Interviewer: The target is a DUF35 domain-containing protein from Burkholderiales, possibly just one domain of it: MTANDGETQEWQKCAHCGRAIPAMPRYPRAICDVCCALLTDASGRRVAFVNEDAFGGLTGFYVGTEPPEPYLLHECFIGAAVFHAQEGRFGGVVVQADLP

The starting design is this antibody Fv: VH: DVQLVESGGGLVQPGGSRKLSCAASGFTFSDYDMHWVRQAPEKGLEWVAYILFTGSEKYYADTVKGRFTISRDNPKNTLFLQMTSLRSEDTAMYYCARENVDERYDDDWLDVWGAGTTVTVSS VL: DIQLTQSPASLAVSLGQRVTISCRASESLGSLGIYKLQWYQQKPGQPPKLLIYAASNLESGVPARFSGSGSGTDFSLNIHPVEEDDIAMYFCQQSKGGTETFGGGTKLEIK

Predicted complex (target, then binder):
């Protein structure tokens, strides 16, 4: 069996930058990890999200703060583009572009 | 009008097998995640299984894992539940249910239910 | 699996009174103000019908006398004023993650 040619991996494009990412049929507008590293609040402060299973899910925080300053919204931004962070149905963090 | 119609229930002996069908109409079936939910006589609701709208992802309740298989035939607008190694505690009304899909917030609620089909496991 | 505990198991009230049904989860059902908890009504001989989604949102076509509240692990369904049409079983349901569970149900009767 040839590698890659025998694989059934489906692919989709990052909804922000167009980079190929593994297909997530439930999350067709997901963005890649590189774009996730650019997320901000409405004022332009960098934010990040993690999944903390002990507290039942998604936790947001302002990047570079110690102790972590909480970010209590799931809405987030890259410039004028709007995204929403969510706990994936199958685990992990998923960030999707809003519908146009 | 949106409709789900289950079939394939009936009497079966312990250890037996049965395949349930759910015919969907009035909506684009291949856009929706689907579930099976059961209800034993005079009891509450028990979630049984989930299948992604493409059919590529499936999840099961611990009580049925390894014995039941959910599947779908999107061109035929049909959901299935293959049941094997049936036990008396599997006796129930089996409902198929459509999950609402809201891609924005990943909202997961069962907005359309069928009338159900009864499986009775009895020796 | 997340377990849901409903209380009371049954109750009987007079027409026009307020009913509160409780649902407690074994772990938090969400974060960032979004809680994946639904309420369903099931009348005798019928399949369940969605009333409330995401803890507090009223499904289209459901009367405004139904409301949901709560966060984290503790949720409530309120009915006020109770009408004869409300005789039914009521179930909470969590939709967090890839598995789902229902509460044990609450039977509402009119005395």
């Amino acid at each position: 069996m040839t590698a890659n040619d025998g694989e059934t991996q489906e692919w989709q494009k990052c909804a922000h930058c167009g980079r190929a990412i593994p297909a997530m049929p439930r999350y067709p507008r997901a963005i890649c990890d590189v774009c996730c590293a650019l997320l901000t609040d409405a004022s332009g402060r960098r934010v990040a999200f993690v999944n903390e299973d002990a507290f039942g899910g998604l936790t947001g925080f302002y990047v570079g703060t110690e102790p972590p300053e909480p970010y209590l919204l799931h809405e987030c931004f890259i410039g004028a583009a709007v995204f929403h962070a969510q706990e994936g149905r199958f685990g992990g963090v998923v960030v999707q572009a809003d519908l146009p | 009008d949106v409709q789900l119609v289950e079939s394939g229930g009936g009497l079966v002996q312990p250890g037996g097998s049965r395949k349930l069908s759910c015919a969907a109409s009035g909506f684009t079936f291949s856009d929706y995640d689907m579930h099976w939910v059961r209800q034993a006589p005079e009891k509450g609701l028990e979630w049984v299984a989930y299948i992604l709208f493409t059919g590529s992802e499936k999840y099961y309740a611990d009580t049925v894992k390894g014995r039941f298989t959910i599947s779908r035939d999107n061109p035929k607008n049909t959901l299935f539940l293959q049941m094997t190694s049936l036990r008396s505690e599997d006796t129930a009304m089996y409902y198929c249910a459509r999950e609402n899909v809201d891609e924005r917030y990943d909202d997961d609620w069962l907005d359309v239910w069928g009338a159900g089909t009864t499986v009775t496991v009895s020796s | 699996d997340i377990q849901l505990t409903q209380s009371p198991a049954s109750l009987a009230v007079s027409l026009g009174q307020r009913v509160t049904i409780s649902c407690r989860a074994s772990e938090s059902l969400g974060s960032l103000g979004i809680y994946k908890l639904q309420w369903y009504q099931q009348k005798p001989g019928q399949p369940p019908k969605l009333l409330i989604y995401a803890a507090s949102n009223l499904e289209s076509g459901v009367p405004a006398r139904f409301s949901g509240s709560g966060s984290g692990t503790d949720f409530s369904l309120n009915i006020h004023p109770v009408e004869e049409d409300d005789i039914a079983m009521y179930f909470c349901q969590q939709s967090k993650g890839g598995t789902e569970t229902f509460g044990g149900g609450t039977k509402l009767e009119i005395k």

How does it sit?

Designer: Every structure and binding outcome here is a computed prediction, with no assay behind it. Residues are numbered sequentially along each chain. Acidic residues in VH face the target's Arg26, Arg29 and Arg89, while CDR-H2 rests against Pro25 and Phe90. VL Leu32 nestles among the target's Phe49, Leu58, Leu72, Leu73 and His74.

Interviewer: What does VH p.Leu52Lys do?

Designer: It is predicted to impair binding. This CDR-H2 leucine only grazes the target's Arg26, and the lysine candidate has no reliable pose. A positive charge beside that arginine may be unwelcome.

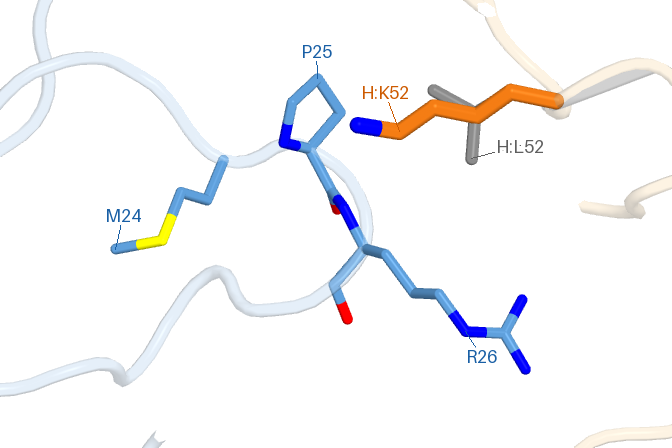
VH p.Leu52Lys, overlaid on the earlier pose near target Met24, Pro25 and Arg26, with the old side chain gray, the new orange and the target blue. In every panel, a dashed line is a polar contact in that particular model; the text goes by what most predictions agree on, which may be fewer bonds.

Interviewer: And VL p.Lys36Asn + p.Lys96Thr?

Designer: Predicted binding is essentially unchanged, so the starting design remains the running best. VL Lys36 skims the target's Glu87, and VL Lys96 hydrogen-bonds to its Gly56 backbone. The candidate cannot be placed confidently, so what replaces those contacts is unclear.

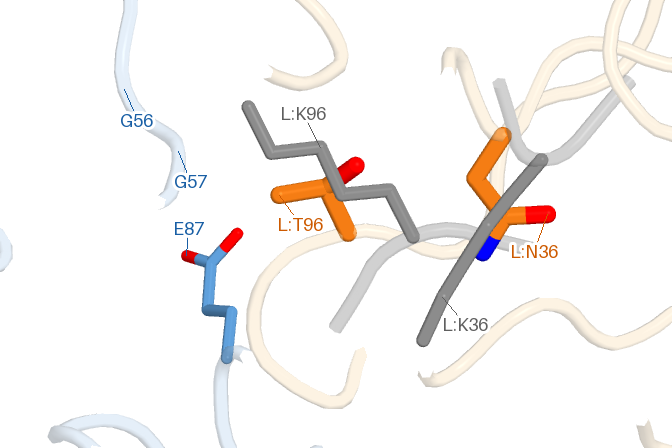
VL p.Lys36Asn + p.Lys96Thr near target Gly56, Gly57 and Glu87.

Interviewer: What about VH p.Tyr50Gln + p.Phe53Tyr?

Designer: The pair underperforms in silico. In CDR-H2, Tyr50 lies against the target's Arg89 and Phe90, and Phe53 against Pro25. Losing the ring at 50 could cost packing, but the pose is uncertain and either substitution may be responsible.

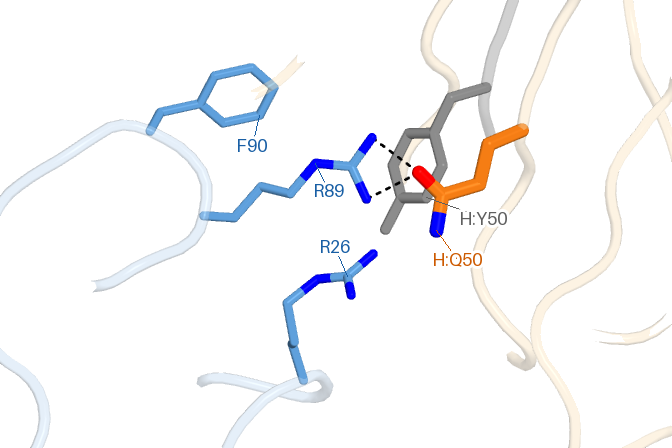
VH p.Tyr50Gln near target Arg26, Arg89 and Phe90.

Interviewer: How does VH p.Leu52Glu + p.Thr54Ala + p.Glu99Arg fare?

Designer: It is computed to be unfavorable, with no dependable pose. VH Leu52 and Thr54 sit by the target's Arg26 and Pro25, while Glu99 in CDR-H3 bridges Arg26 and Arg89. Reversing that charge plausibly turns attraction into repulsion, though it is not tested alone.

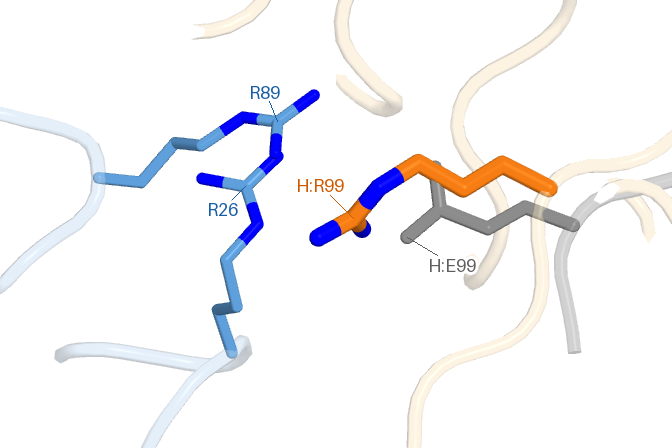
VH p.Glu99Arg near target Arg26 and Arg89.

Interviewer: And VL p.Ser31Gly + p.Lys96Arg?

Designer: The modelled interface improves, making this the running best. In CDR-L3, Arg96 trades lysine's Gly56 contact for a hydrogen bond to the target's Asn51 and a salt bridge with Glu87. Its broad guanidinium group can serve both partners. In CDR-L1, Gly31 gives up most of serine's contact with target Leu58. The arginine looks the likelier contributor, but the two arrive together.

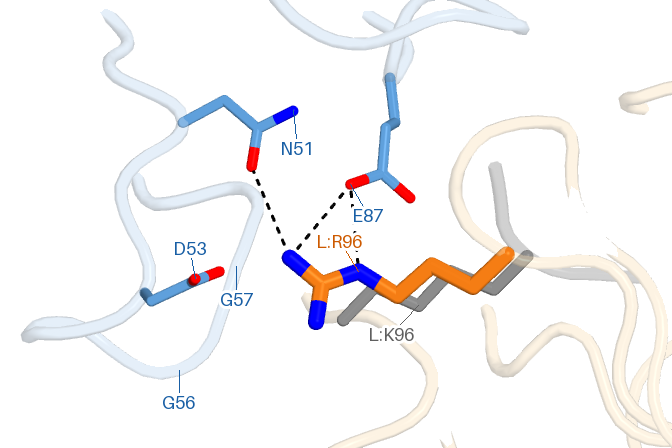
VL p.Lys96Arg near target Asn51, Gly56 and Glu87.

Interviewer: What happens with VL p.Glu100Asp?

Designer: It is computed to be neutral and is not kept. The shorter CDR-L3 acid loses the salt bridge to the target's Arg89, while VH Glu57 regains a contact with Phe90, perhaps compensating.

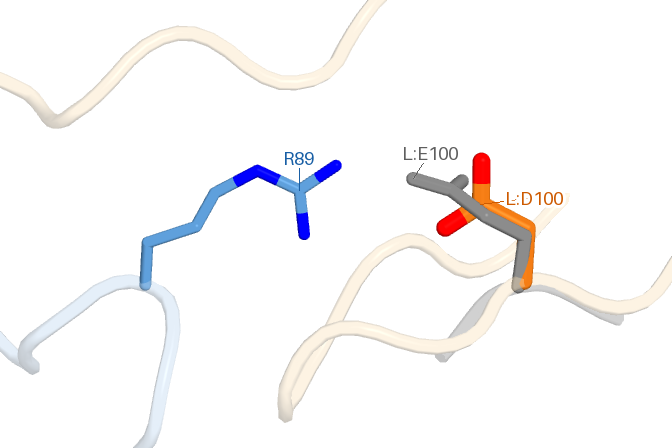
VL p.Glu100Asp beside target Arg89.

Interviewer: And VH p.Ser56Ala?

Designer: Predicted binding holds level, and the running best stands. Neither residue at this CDR-H2 position makes lasting contact with the target.

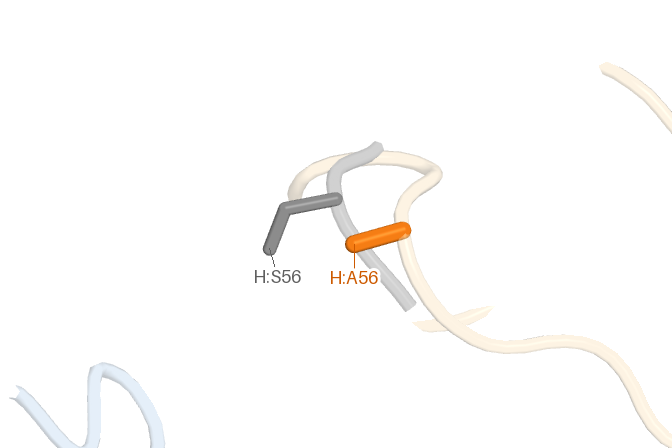
VH p.Ser56Ala, with no target residue close enough to draw.

Interviewer: What of VH p.Thr54Asp + VL p.Leu29Val + VL p.Thr99Arg?

Designer: The candidate performs comparably in silico and is set aside. VH position 54 only brushes the target's Pro25 before and after, and neither VL position engages the target, so the new charges find no partners.

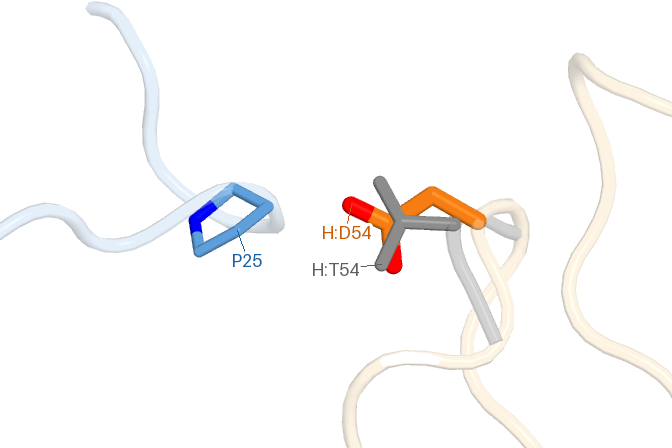
VH p.Thr54Asp beside target Pro25.

Interviewer: How about VH p.Tyr50Asp + p.Glu57Val?

Designer: The modelled interface deteriorates. VH Asp50 gains a salt bridge with the target's Arg89 but forfeits tyrosine's packing against Arg89 and Phe90, and Val57 loses a faint Phe90 contact. Both candidates lacking Tyr50 fare worse, suggesting that its ring matters, though each carries another substitution.

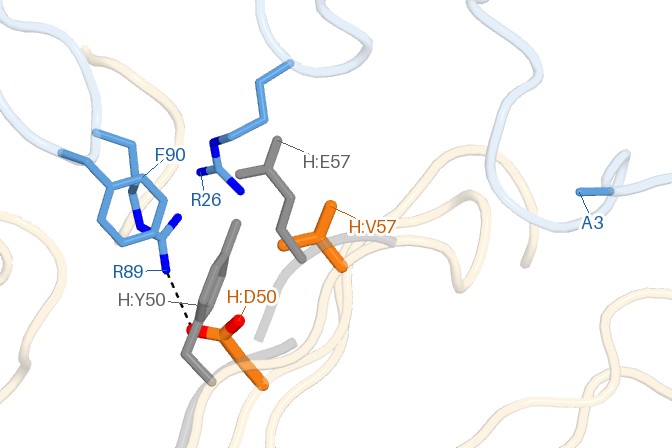
VH p.Tyr50Asp + p.Glu57Val near target Arg26, Arg89 and Phe90.

Interviewer: And VH p.Ser56Val + p.Asp106Arg?

Designer: Predicted binding hardly moves, so neither is retained. VH position 56 stays clear of the target. In the running best, CDR-H3 Asp106 merely grazes the target's Gln86. Arginine there packs against Arg26 and makes a backbone hydrogen bond with it, but the neighboring like charges may cancel the gain.

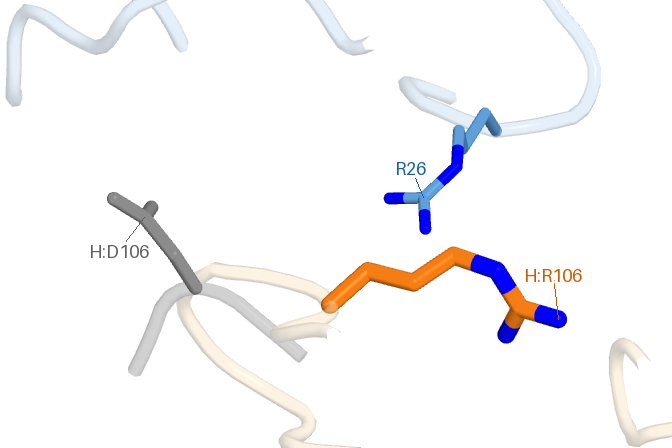
VH p.Asp106Arg beside target Arg26, with the old binder overlaid on the new pose.

Interviewer: What does VH p.Asp108Val do?

Designer: It is predicted to improve binding and is carried forward. By now this CDR-H3 aspartate makes only glancing contact with the target's Arg26 and Arg89, whereas valine packs against Arg89. VH Arg104 and Tyr105 also settle against target His84, although VH Tyr50 loses Arg89 and VH Glu103 loses Leu99. A compact nonpolar group seems to suit arginine's hydrocarbon stem better than a poorly paired acid.

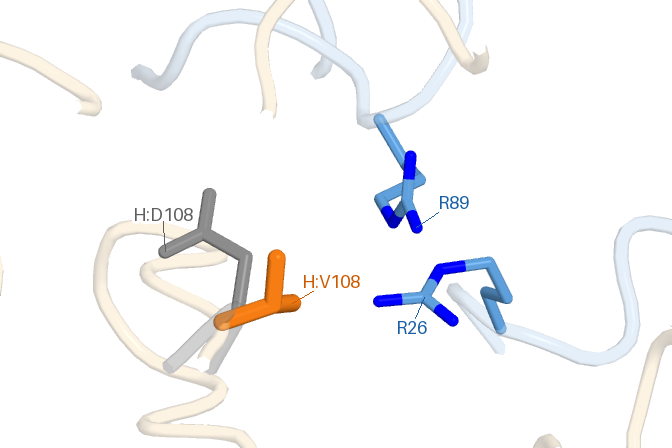
VH p.Asp108Val near target Arg26 and Arg89.

Interviewer: And VH p.Arg104His + p.Val108Asn?

Designer: This is computed to be unfavorable. VH Arg104 packs against the target's His84 and shares a backbone hydrogen bond with it, and histidine keeps neither contact. VH Asn108 still lies against Arg89 but is more polar than valine. Either change could explain the decline.

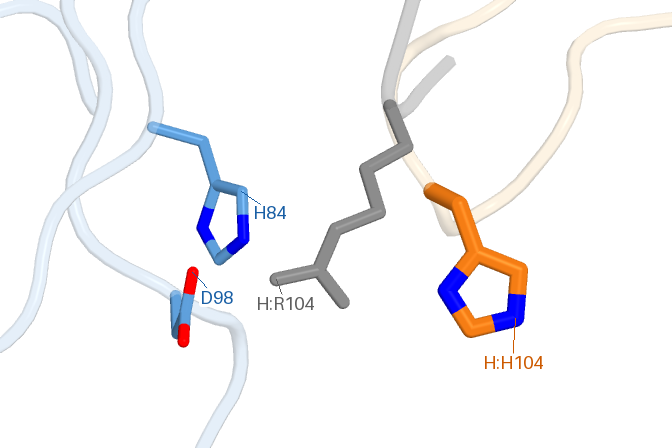
VH p.Arg104His near target His84 and Asp98.

Interviewer: What about VH p.Glu103Gln + VH p.Val108Tyr + VL p.Arg96Lys?

Designer: The candidate underperforms the running best in silico. Neutral VH Gln103 drops the salt bridge to the target's Arg29, and VL Lys96 loses arginine's hold on Asn51 and Glu87. VH Tyr108 still packs against Arg89, whose salt bridge passes from VL Glu100 to VH Asp106. The lost charge pairs are plausible causes.

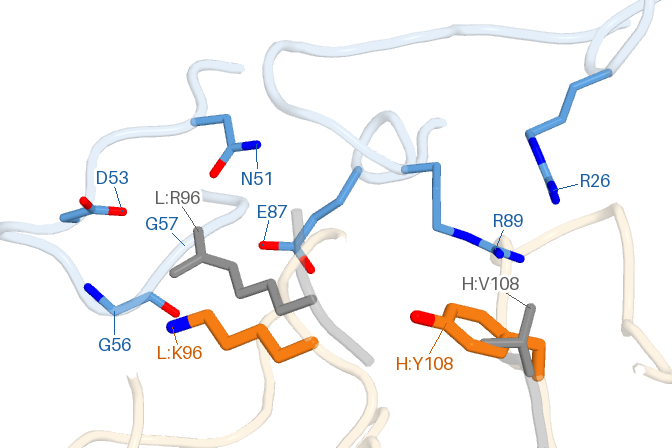
VH p.Val108Tyr + VL p.Arg96Lys near target Asn51, Glu87 and Arg89.

Interviewer: And VH p.Glu103Thr + VH p.Asp106Asn + VL p.Gly30Lys?

Designer: The modelled interface deteriorates sharply, leaving no trustworthy pose. Two acids go: VH Glu103, paired with the target's Arg29, and VH Asp106, now paired with Arg26 and touching Tyr27 and Arg89. VL Lys30 also adds bulk where glycine skirts target Gly56 to Leu58. Their effects cannot be separated.

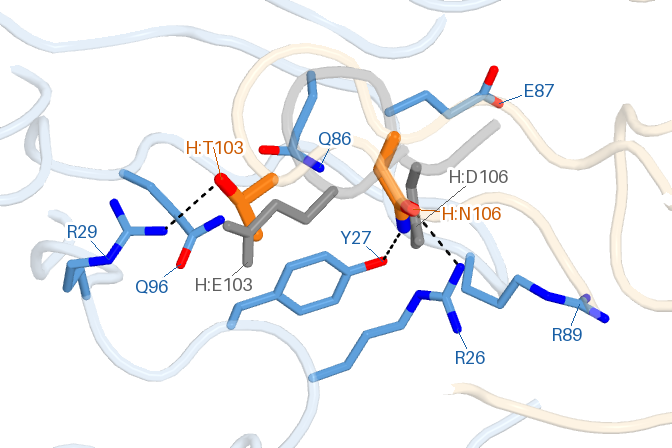
VH p.Glu103Thr + p.Asp106Asn near target Arg26, Arg29 and Arg89.

Interviewer: How does VH p.Asp106Gly + VL p.Ile34Val fare?

Designer: It outperforms the running best in silico and replaces it. VH Gly106 surrenders aspartate's contacts with the target's Arg26, Tyr27 and Arg89, only brushing Gln86. In CDR-L1, Val34 packs against target His74, which isoleucine hardly reached, and Lys36 gains a salt bridge with Glu87. A closer VL fit may outweigh the losses. Evidently the acid at VH 106 is dispensable in this setting.

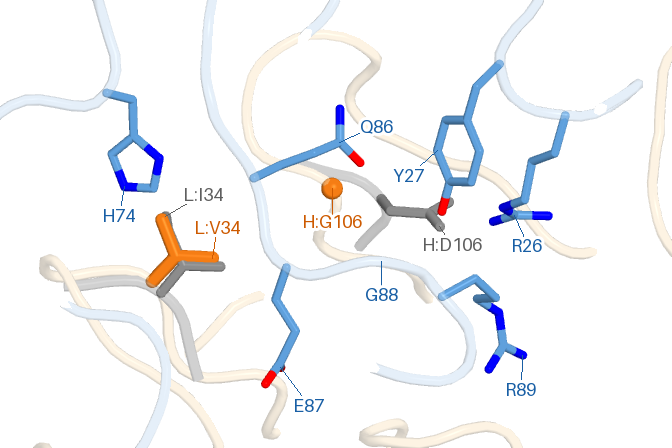
VH p.Asp106Gly + VL p.Ile34Val near target Arg26, Tyr27, His74 and Arg89.

Interviewer: And VH p.Phe53His + VH p.Asp107Ala + VL p.Glu100Asp?

Designer: The combination is computed to be favorable and is kept. VH His53 rests against the target's Pro25 as phenylalanine did, and VH position 107 stays out of contact. VL Asp100, neutral alone earlier, this time preserves the Arg89 salt bridge. These contacts do not explain the gain.

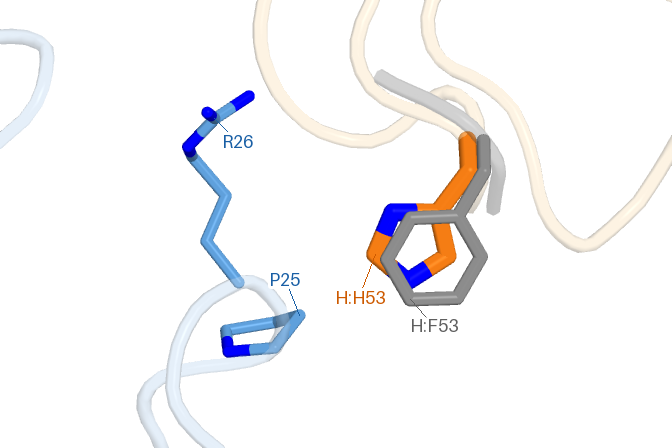
VH p.Phe53His near target Pro25 and Arg26.

Interviewer: Which design is best overall?

Designer: That one, with a confidently modelled interface and far better predicted binding than the start. It carries VH p.Phe53His + p.Asp106Gly + p.Asp107Ala + p.Asp108Val and VL p.Ser31Gly + p.Ile34Val + p.Lys96Arg + p.Glu100Asp.

Its sequence is: VH: DVQLVESGGGLVQPGGSRKLSCAASGFTFSDYDMHWVRQAPEKGLEWVAYILHTGSEKYYADTVKGRFTISRDNPKNTLFLQMTSLRSEDTAMYYCARENVDERYGAVWLDVWGAGTTVTVSS VL: DIQLTQSPASLAVSLGQRVTISCRASESLGGLGVYKLQWYQQKPGQPPKLLIYAASNLESGVPARFSGSGSGTDFSLNIHPVEEDDIAMYFCQQSRGGTDTFGGGTKLEIK

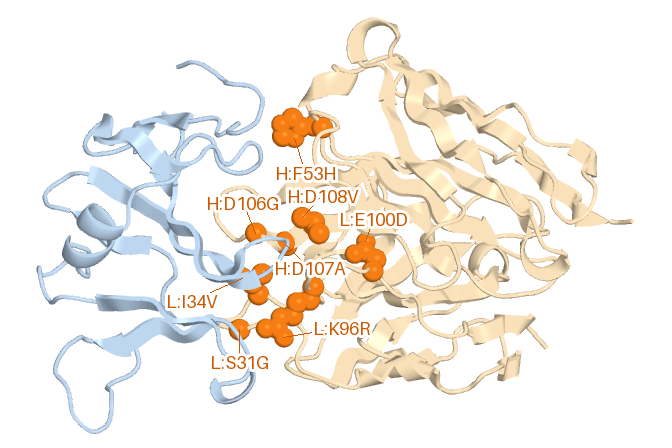
The final complex, with the target pale blue, the binder pale orange and the changed side chains as orange spheres.

Interviewer: So what does this target want from a binder?

Designer: The predictions favor well-placed acids facing its arginines: VH Asp33 and Glu99 for Arg26, VH Glu103 for Arg29, and VH Glu99 and VL position 100 for Arg89. They favor basic residues opposite its acids, with VL Arg96 and Lys36 at Glu87, and VH Arg104 at Asp98.

Packing comes from rings and compact nonpolar groups. VH Tyr50 and Tyr59 meet Phe90, a ring at VH 53 meets Pro25, and VH Tyr105 meets His74 and His84. VH Val108 lies against Arg89, VL Val34 against His74, and VL Leu32 in the patch around Phe49 and Leu58.

The predictions argue against lysine at VH 52 and, less directly because other substitutions came along, against removing the charges at VH 99, 103 and 104 or the ring at VH 50. Acidity alone is not enough, since the favored design sheds all three aspartates at VH 106 to 108.